Client: How does a small protein hold on to a greasy surface bordered by positive charges? That is the problem at this site on a glycosyltransferase 2-like domain-containing protein from Gammaproteobacteria.

The target is: MEKYRQFKSSAVIVTYFPDADVVPRIIKMSSLVDLVYVVDNTTEIGHDFTAAVIPSNVSILLLGENKGIATALNRGADLAFKDGADFVFFFDQDSNPDQSMIDTLIAVSSGFEDSNVAVVGPAYFDTRLAKKAPFITFKNGRLCRVPAEGNQLIEADYLITSGSIISRKSWESIGPHDDSLFIDYVDIEWCLRAKSLGWRVIGVPYVVMEHTLGDEPISVFGKKLPVHSPIRHYYFFRNCISLLRRDYIPSGFKLREFCFLPIRFFVYSLFTKNKFSHIAKMSKGLLDGILSKSGPYQ

The starting 71-residue minibinder is: SRRYDDVKDESLRGFFAFLDALRLILDGLANGEDVTISLTPVSDDDGVPFYDYKFTVKVGDEVYTYYFNLD

Modelled complex:
Amino acid sequence: MEKYRQFKSSAVIVTYFPDADVVPRIIKMSSLVDLVYVVDNTTEIGHDFTAAVIPSNVSILLLGENKGIATALNRGADLAFKDGADFVFFFDQDSNPDQSMIDTLIAVSSGFEDSNVAVVGPAYFDTRLAKKAPFITFKNGRLCRVPAEGNQLIEADYLITSGSIISRKSWESIGPHDDSLFIDYVDIEWCLRAKSLGWRVIGVPYVVMEHTLGDEPISVFGKKLPVHSPIRHYYFFRNCISLLRRDYIPSGFKLREFCFLPIRFFVYSLFTKNKFSHIAKMSKGLLDGILSKSGPYQ
Amino acid sequence: SRRYDDVKDESLRGFFAFLDALRLILDGLANGEDVTISLTPVSDDDGVPFYDYKFTVKVGDEVYTYYFNLD
Repeated sequence: MEKYRQFKSSAVIVTYFPDADVVPRIIKMSSLVDLVYVVDNTTEIGHDFTAAVIPSNVSILLLGENKGIATALNRGADLAFKDGADFVFFFDQDSNPDQSMIDTLIAVSSGFEDSNVAVVGPAYFDTRLAKKAPFITFKNGRLCRVPAEGNQLIEADYLITSGSIISRKSWESIGPHDDSLFIDYVDIEWCLRAKSLGWRVIGVPYVVMEHTLGDEPISVFGKKLPVHSPIRHYYFFRNCISLLRRDYIPSGFKLREFCFLPIRFFVYSLFTKNKFSHIAKMSKGLLDGILSKSGPYQ
Repeated sequence: SRRYDDVKDESLRGFFAFLDALRLILDGLANGEDVTISLTPVSDDDGVPFYDYKFTVKVGDEVYTYYFNLD
């Protein structure tokens, strides 16, 4: 390769029971970056995309069980940086970036070589709500939602992992995602920990990626309500309590999360179809959080 | 369609809206009134672009509307 490829880029794609459309997305990703690492969290051999013709720059790591999103991201990032990546993108199995997005995010990230930028990420078009999500920042200890508009970079306090890019410098200095969380709050914790260490989180409003939140929407009067499954609510409530105890998490964030716990409990108890399962999982999540339990659901 | 620079402090606004909604629900029930609640996604016509959810409380003939984010 020529002088213009002095940055080695890798993509980490986390999969969980992917459908057949994941294979063409992996093949497309292999043309956008130098190396691709697919980390599969599928609990059983329910999809064997290793039988497909896979490009030589794609590595597939089968975990053999669901080890959570944090572990999967960490395994992929550790391999990519060990193999010489300068930058790593994180994607979920539904991500479909184009070359313009990849090139722009690398260009923005490389412009911060002499500064402490933890992560750079795009704006997200939330497909379940059919609108562009704002960036989140705290001003004077209070949460603000900044529209993802314009052509200037936006300071944020945390970003969604999917579509984001990190450098070797940031990974080595900040460390891995907290895998004791398993899923939910993983991206928030990492970003807030990075911020507590003096690192910046940068949103790029002129790069937009589609993103779908939640596992299964619940219909209410013919409209879908974007909620998590009962097991996701276990982790969400448990991990919220866990973060409330952490000294590096800003007190404004903690106050808001604490005040919103009963609101979330009320809403999910009354407006979900499987309300007793949701109540049971949310209650166990709160209890396990208070008891300082971590890791996969038991 | 609100501009992003019109958004000030969202940290506890939703919490206080929830407390006010809860007060109305409890007062209505204590007075023996019919109380109906519903939760729907915000539409563009609502003019509140930074909120995802619309919570409606009907107490007797009176209808009250609150806007929330859960994330």

Consultant: It has to cover nonpolar side chains, such as the target's Ile263, Phe266 and Phe271, while leaving the target's Lys131, Arg142 and Arg145 with water or polar partners. Every structure and outcome here is computed from models of the interface, not measured.

Client: Does the binder variant with E10W and D52Y lose affinity for the target?

Consultant: Yes, predicted affinity is lost. In the starting binder, Glu10 forms a salt bridge with target Arg145, and Asp52 forms one with target Lys131. With aromatics in their place, no reliable binding arrangement emerges. Losing the charge pairs is a plausible cause, though the two edits cannot be separated.

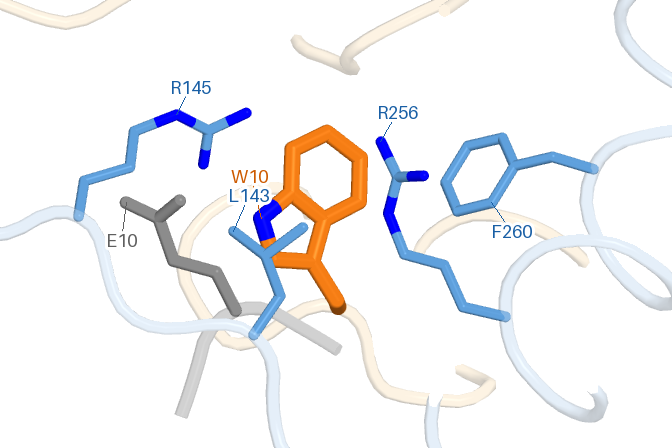
E10W is shown near target Leu143, Arg145, Arg256 and Phe260, with the old side chain gray, the new one orange and target residues blue. Each close-up shows one of several predicted models, with close polar atoms joined by dashes; some don't hold up in repeat predictions, and the text doesn't count them.

Client: Say whether Y4L with S38R raises binding.

Consultant: It doesn't; predicted binding is about flat. Binder Tyr4 only grazes target Pro147, and Leu4 finds no lasting partner. On the binder's first strand, Ser38 brushes target Phe271, whereas Arg38 rests against target Phe221. That new contact brings no evident net benefit, so the starting design remains the running best.

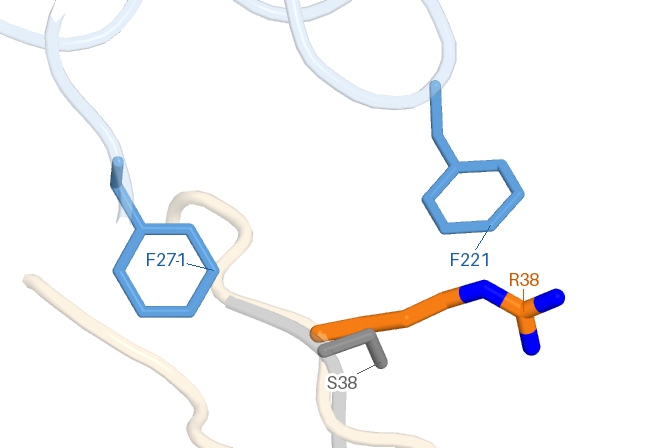
S38R is shown with target Phe221 and Phe271.

Client: How does the variant with S38V and L70A compare with the running best in affinity?

Consultant: It falls short in the predictions. Binder Leu70, near the chain's end, lies against target Val267 and Tyr268 and makes a backbone hydrogen bond to target Arg264. Alanine would cover much less of that surface, which may explain the loss, but the variant's placement is uncertain and S38V could contribute.

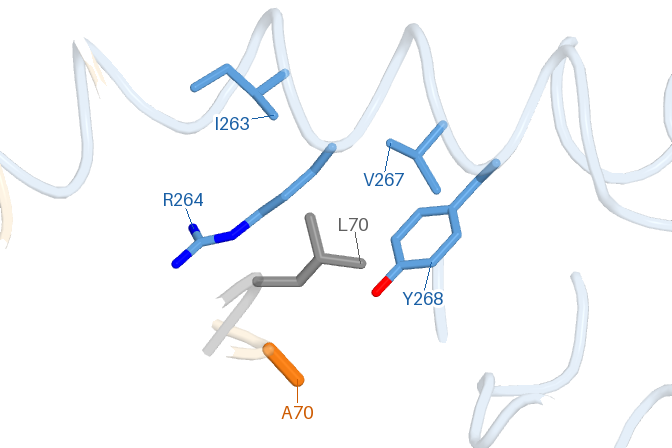
L70A is overlaid on the earlier design's pose, beside target Ile263, Arg264, Val267 and Tyr268.

Client: In what direction, if any, would F15L with F55M move binding?

Consultant: Downward, as modelled. Phe15 on the binder's first helix meets target Cys259, Phe260 and Ile263, while Phe55 on its second strand meets target Phe266 and Phe271. The variant has no dependable fit. Both replacements are nonpolar, which suggests that ring size or shape matters for at least one position.

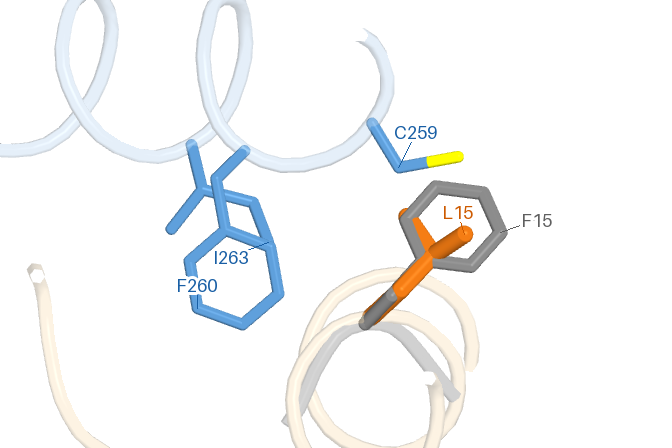
F15L is shown with target Cys259, Phe260 and Ile263.

Client: What happens to binding with F15M and N69Q?

Consultant: It is predicted to go down. A flexible chain replaces the ring of binder Phe15, and binder Asn69, which leans on target Arg145, grows by one carbon. The new contacts cannot be trusted. A second loss involving Phe15 hints that its ring is useful, although neither variant changes it alone.

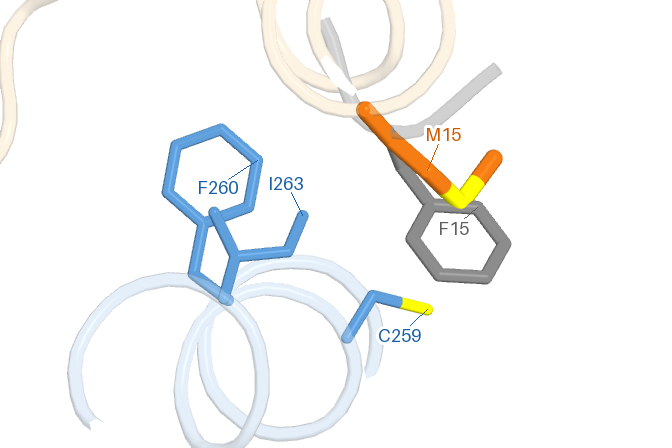
F15M is shown with target Cys259, Phe260 and Ile263.

Client: Does the variant with L12I and F50E lose affinity?

Consultant: No, it gains a great deal of predicted affinity and becomes the running best. Binder Leu12 touches target Leu255, Arg256 and Cys259, while Ile12 keeps only Leu255. Binder Phe50 lies on target Pro134, Arg145 and Pro147, while Glu50 holds no stable contact.

The binder's helix also changes partners. Phe15 and Phe18 both reach target Pro262, with Phe15 leaving target Ile263, and Ser11 trades target Arg142 and Arg256 for Cys259. The helix may sit better, or an added acid may suit the positive border, but neither edit can take the credit alone.

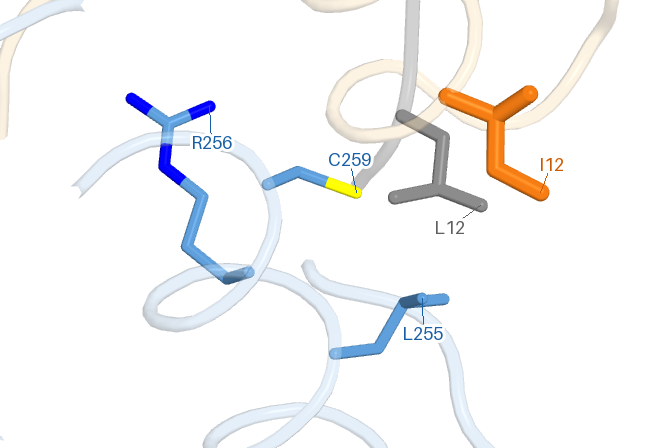
L12I is shown with target Leu255, Arg256 and Cys259.

Client: Say whether I12Y with Y51R raises binding.

Consultant: It doesn't; it sharply lowers predicted binding. In the running best, Ile12 sits against target Leu255 and Tyr51 makes a backbone hydrogen bond to target Lys131. The variant cannot be placed reliably. Tyrosine might crowd the helix contact, and arginine might be repelled by the lysine.

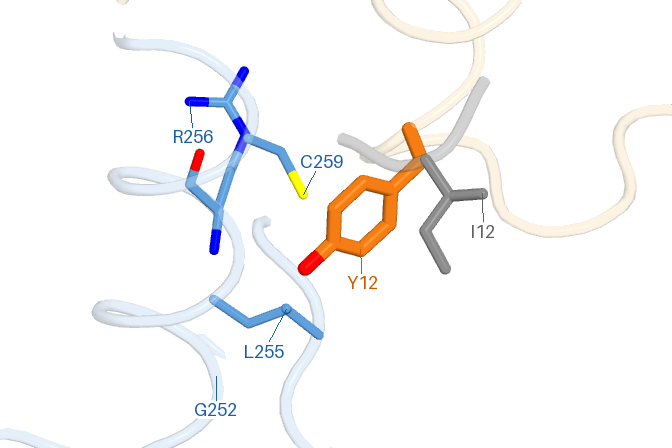
I12Y is shown with target Gly252, Leu255, Arg256 and Cys259.

Client: I would like to know how I12L with Y53Q compares with the running best.

Consultant: Its computed affinity falls far short. The restored binder Leu12 still touches target Leu255. Binder Tyr53, however, spans target Leu129, Leu225 and Pro226, whereas Gln53 merely skims target Asp215. The binder's Phe15 and Phe18 also lose target Pro262. Removing the ring probably hurts, but so may undoing the earlier edit at position 12.

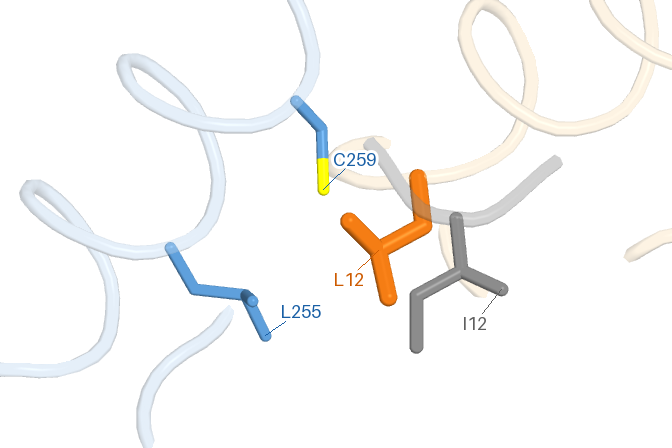
I12L is shown with target Leu255 and Cys259.

Client: Which way, if any, would D52Y with D71N move binding?

Consultant: Steeply downward, by prediction. Binder Asp52 touches target Leu129 and pairs with target Lys131, and the binder's terminal Asp71 makes backbone hydrogen bonds to target Arg145 and Arg256. No convincing complex forms in the model. Each edit removes a negative charge beside positive residues, a likely cost.

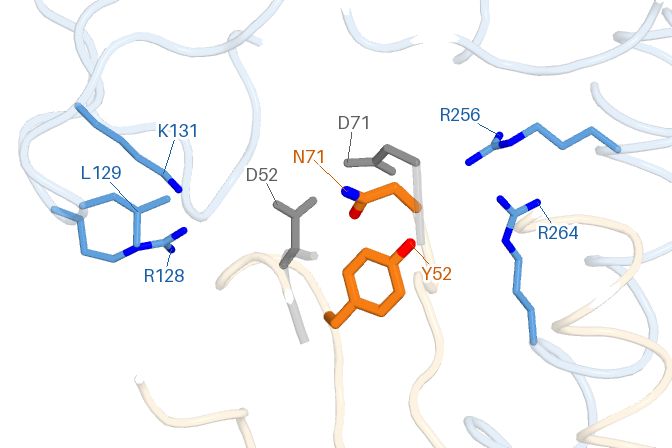
D71N and D52Y are shown with target Arg128, Leu129, Lys131, Arg256 and Arg264.

Client: What happens to binding in the variant with Y4W and I37V?

Consultant: It is expected to go up, and both edits carry forward. Binder position 4 has no persistent contact as either tyrosine or tryptophan. On the binder's first strand, Ile37 touches target Leu270 and Phe271, and Val37 keeps only Phe271. Meanwhile binder Ile25 gains target Phe266. The smaller valine may let neighbors settle closer, though an indirect effect of Trp4 is also possible.

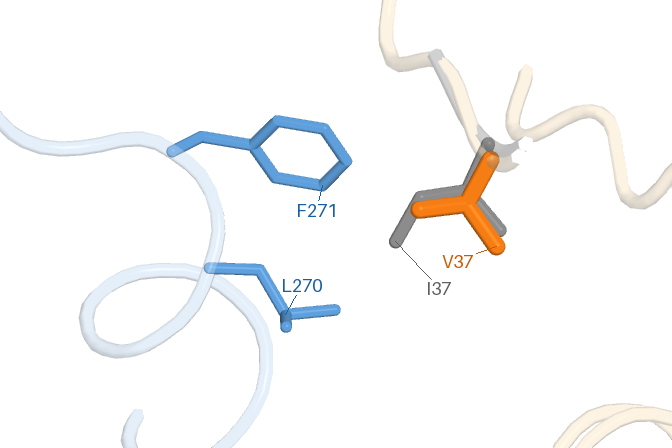
I37V is shown with target Leu270 and Phe271.

Client: Does V7I with K8E cost any affinity?

Consultant: No, modelled affinity rises, making this the running best. In this binder loop, neither Val7 nor Ile7 steadily engages the target. Nor does Lys8, while Glu8 just reaches target Arg142. Elsewhere, binder Pro41 gains target Leu225 and binder Phe68 gains target Ile263, but target Arg256 loses its salt bridge with binder Glu10 and its backbone hydrogen bonds with binder Asn69 and Asp71. Swapping a positive charge for a negative one near arginine may help, though the contacts give no clear explanation.

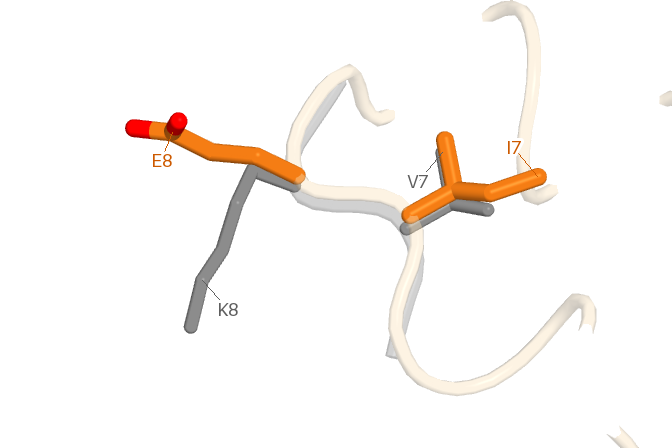
K8E and V7I are shown, with no target residue close enough to be drawn.

Client: Say whether F18M with L70F raises binding.

Consultant: It doesn't; computed binding drops a long way. Binder Phe18 contacts target Pro262, Ile263 and Phe266, and Met18 lets go of Pro262. Binder Phe70 retains the leucine's contacts with target Arg264 and Val267, adding target Ile263 and a backbone hydrogen bond to target Arg256. Added contacts therefore need not mean a better design. The missing ring at 18 may outweigh them, or the larger residue at 70 may fit awkwardly.

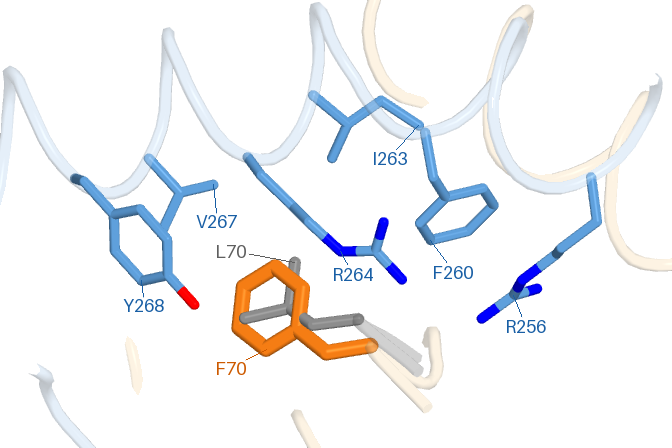
L70F is shown with target Arg256, Phe260, Ile263, Arg264, Val267 and Tyr268.

Client: How does P41K with D71W compare with the running best in affinity?

Consultant: It is predicted to fall far short. Binder Pro41 nestles against target Leu129 and Leu225, and binder Asp71 has a backbone hydrogen bond to target Arg145. The variant's own contacts are unresolved. Lysine would put a charge between leucines, and tryptophan would replace an acid with bulk near arginines, so either could be responsible.

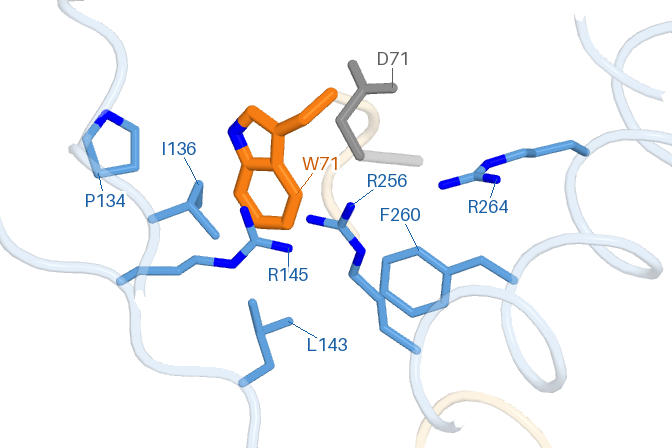
D71W is overlaid on the earlier design's pose, among target residues including Leu143, Arg145, Arg256, Phe260 and Arg264.

Client: In what direction, if any, would F18L with D71Q move binding?

Consultant: Far downward in the predictions. The binder gives up the Phe18 ring that covers target Pro262, Ile263 and Phe266, along with its Asp71 side-chain charge near target Arg145, and no trustworthy arrangement results. Both positions figure in earlier losses, but always alongside another edit, so their shares remain unknown.

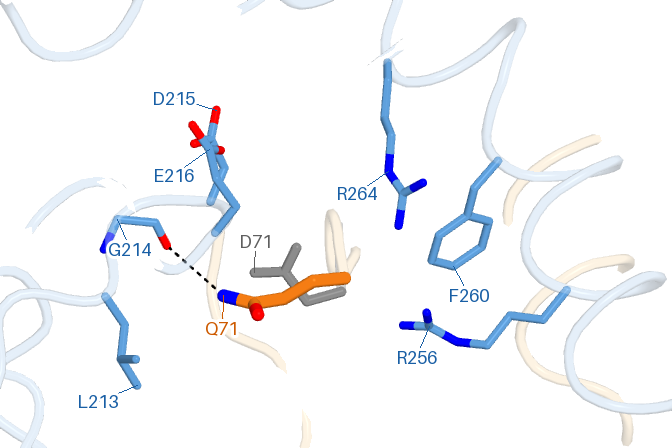
D71Q is shown with target residues including Asp215, Glu216, Arg256, Phe260 and Arg264.

Client: Which design is best overall?

Consultant: The one carrying Y4W, V7I, K8E, L12I, I37V and F50E. It is predicted to bind far better than the start, and its interface is modelled with confidence.

Its sequence is: SRRWDDIEDESIRGFFAFLDALRLILDGLANGEDVTVSLTPVSDDDGVPEYDYKFTVKVGDEVYTYYFNLD

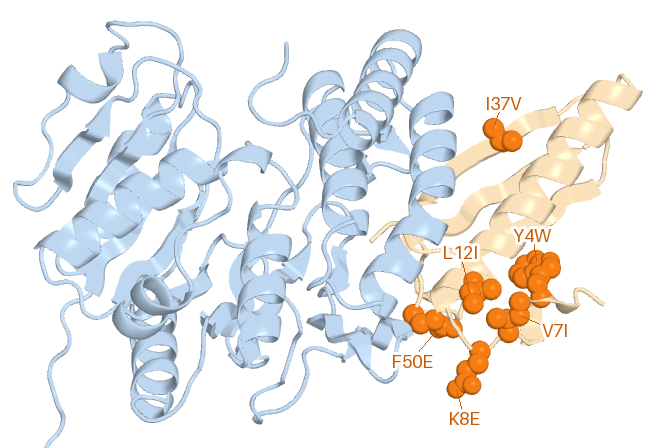
The whole final complex is shown with the target pale blue, the binder pale orange and the side chains that differ from the start as orange spheres.

Client: What does this target want from a binder?

Consultant: The predictions favor a nonpolar center with an acidic border, although paired edits make each position's role an inference. The binder's aromatic Phe15, Phe18 and Phe55 cover the target's helical surface from Cys259 to Phe271, while its Tyr53 and Pro41 cover target Leu129 and Leu225. Branched aliphatic residues suit the binder positions around them: Ile12, Val37 and Leu70. At the border, binder Asp9, Glu10 and Asp52 pair with target Arg142, Arg145 and Lys131 respectively, and the favored design also has acids at 8, 50 and 71.

The predictions argue against trading the central rings for smaller or more flexible chains, replacing the border acids with amides or aromatics, and adding positive charge at binder positions 41 or 51. They also disfavor the variants with a bulky ring at binder position 12, or with a much smaller or larger residue than leucine at 70.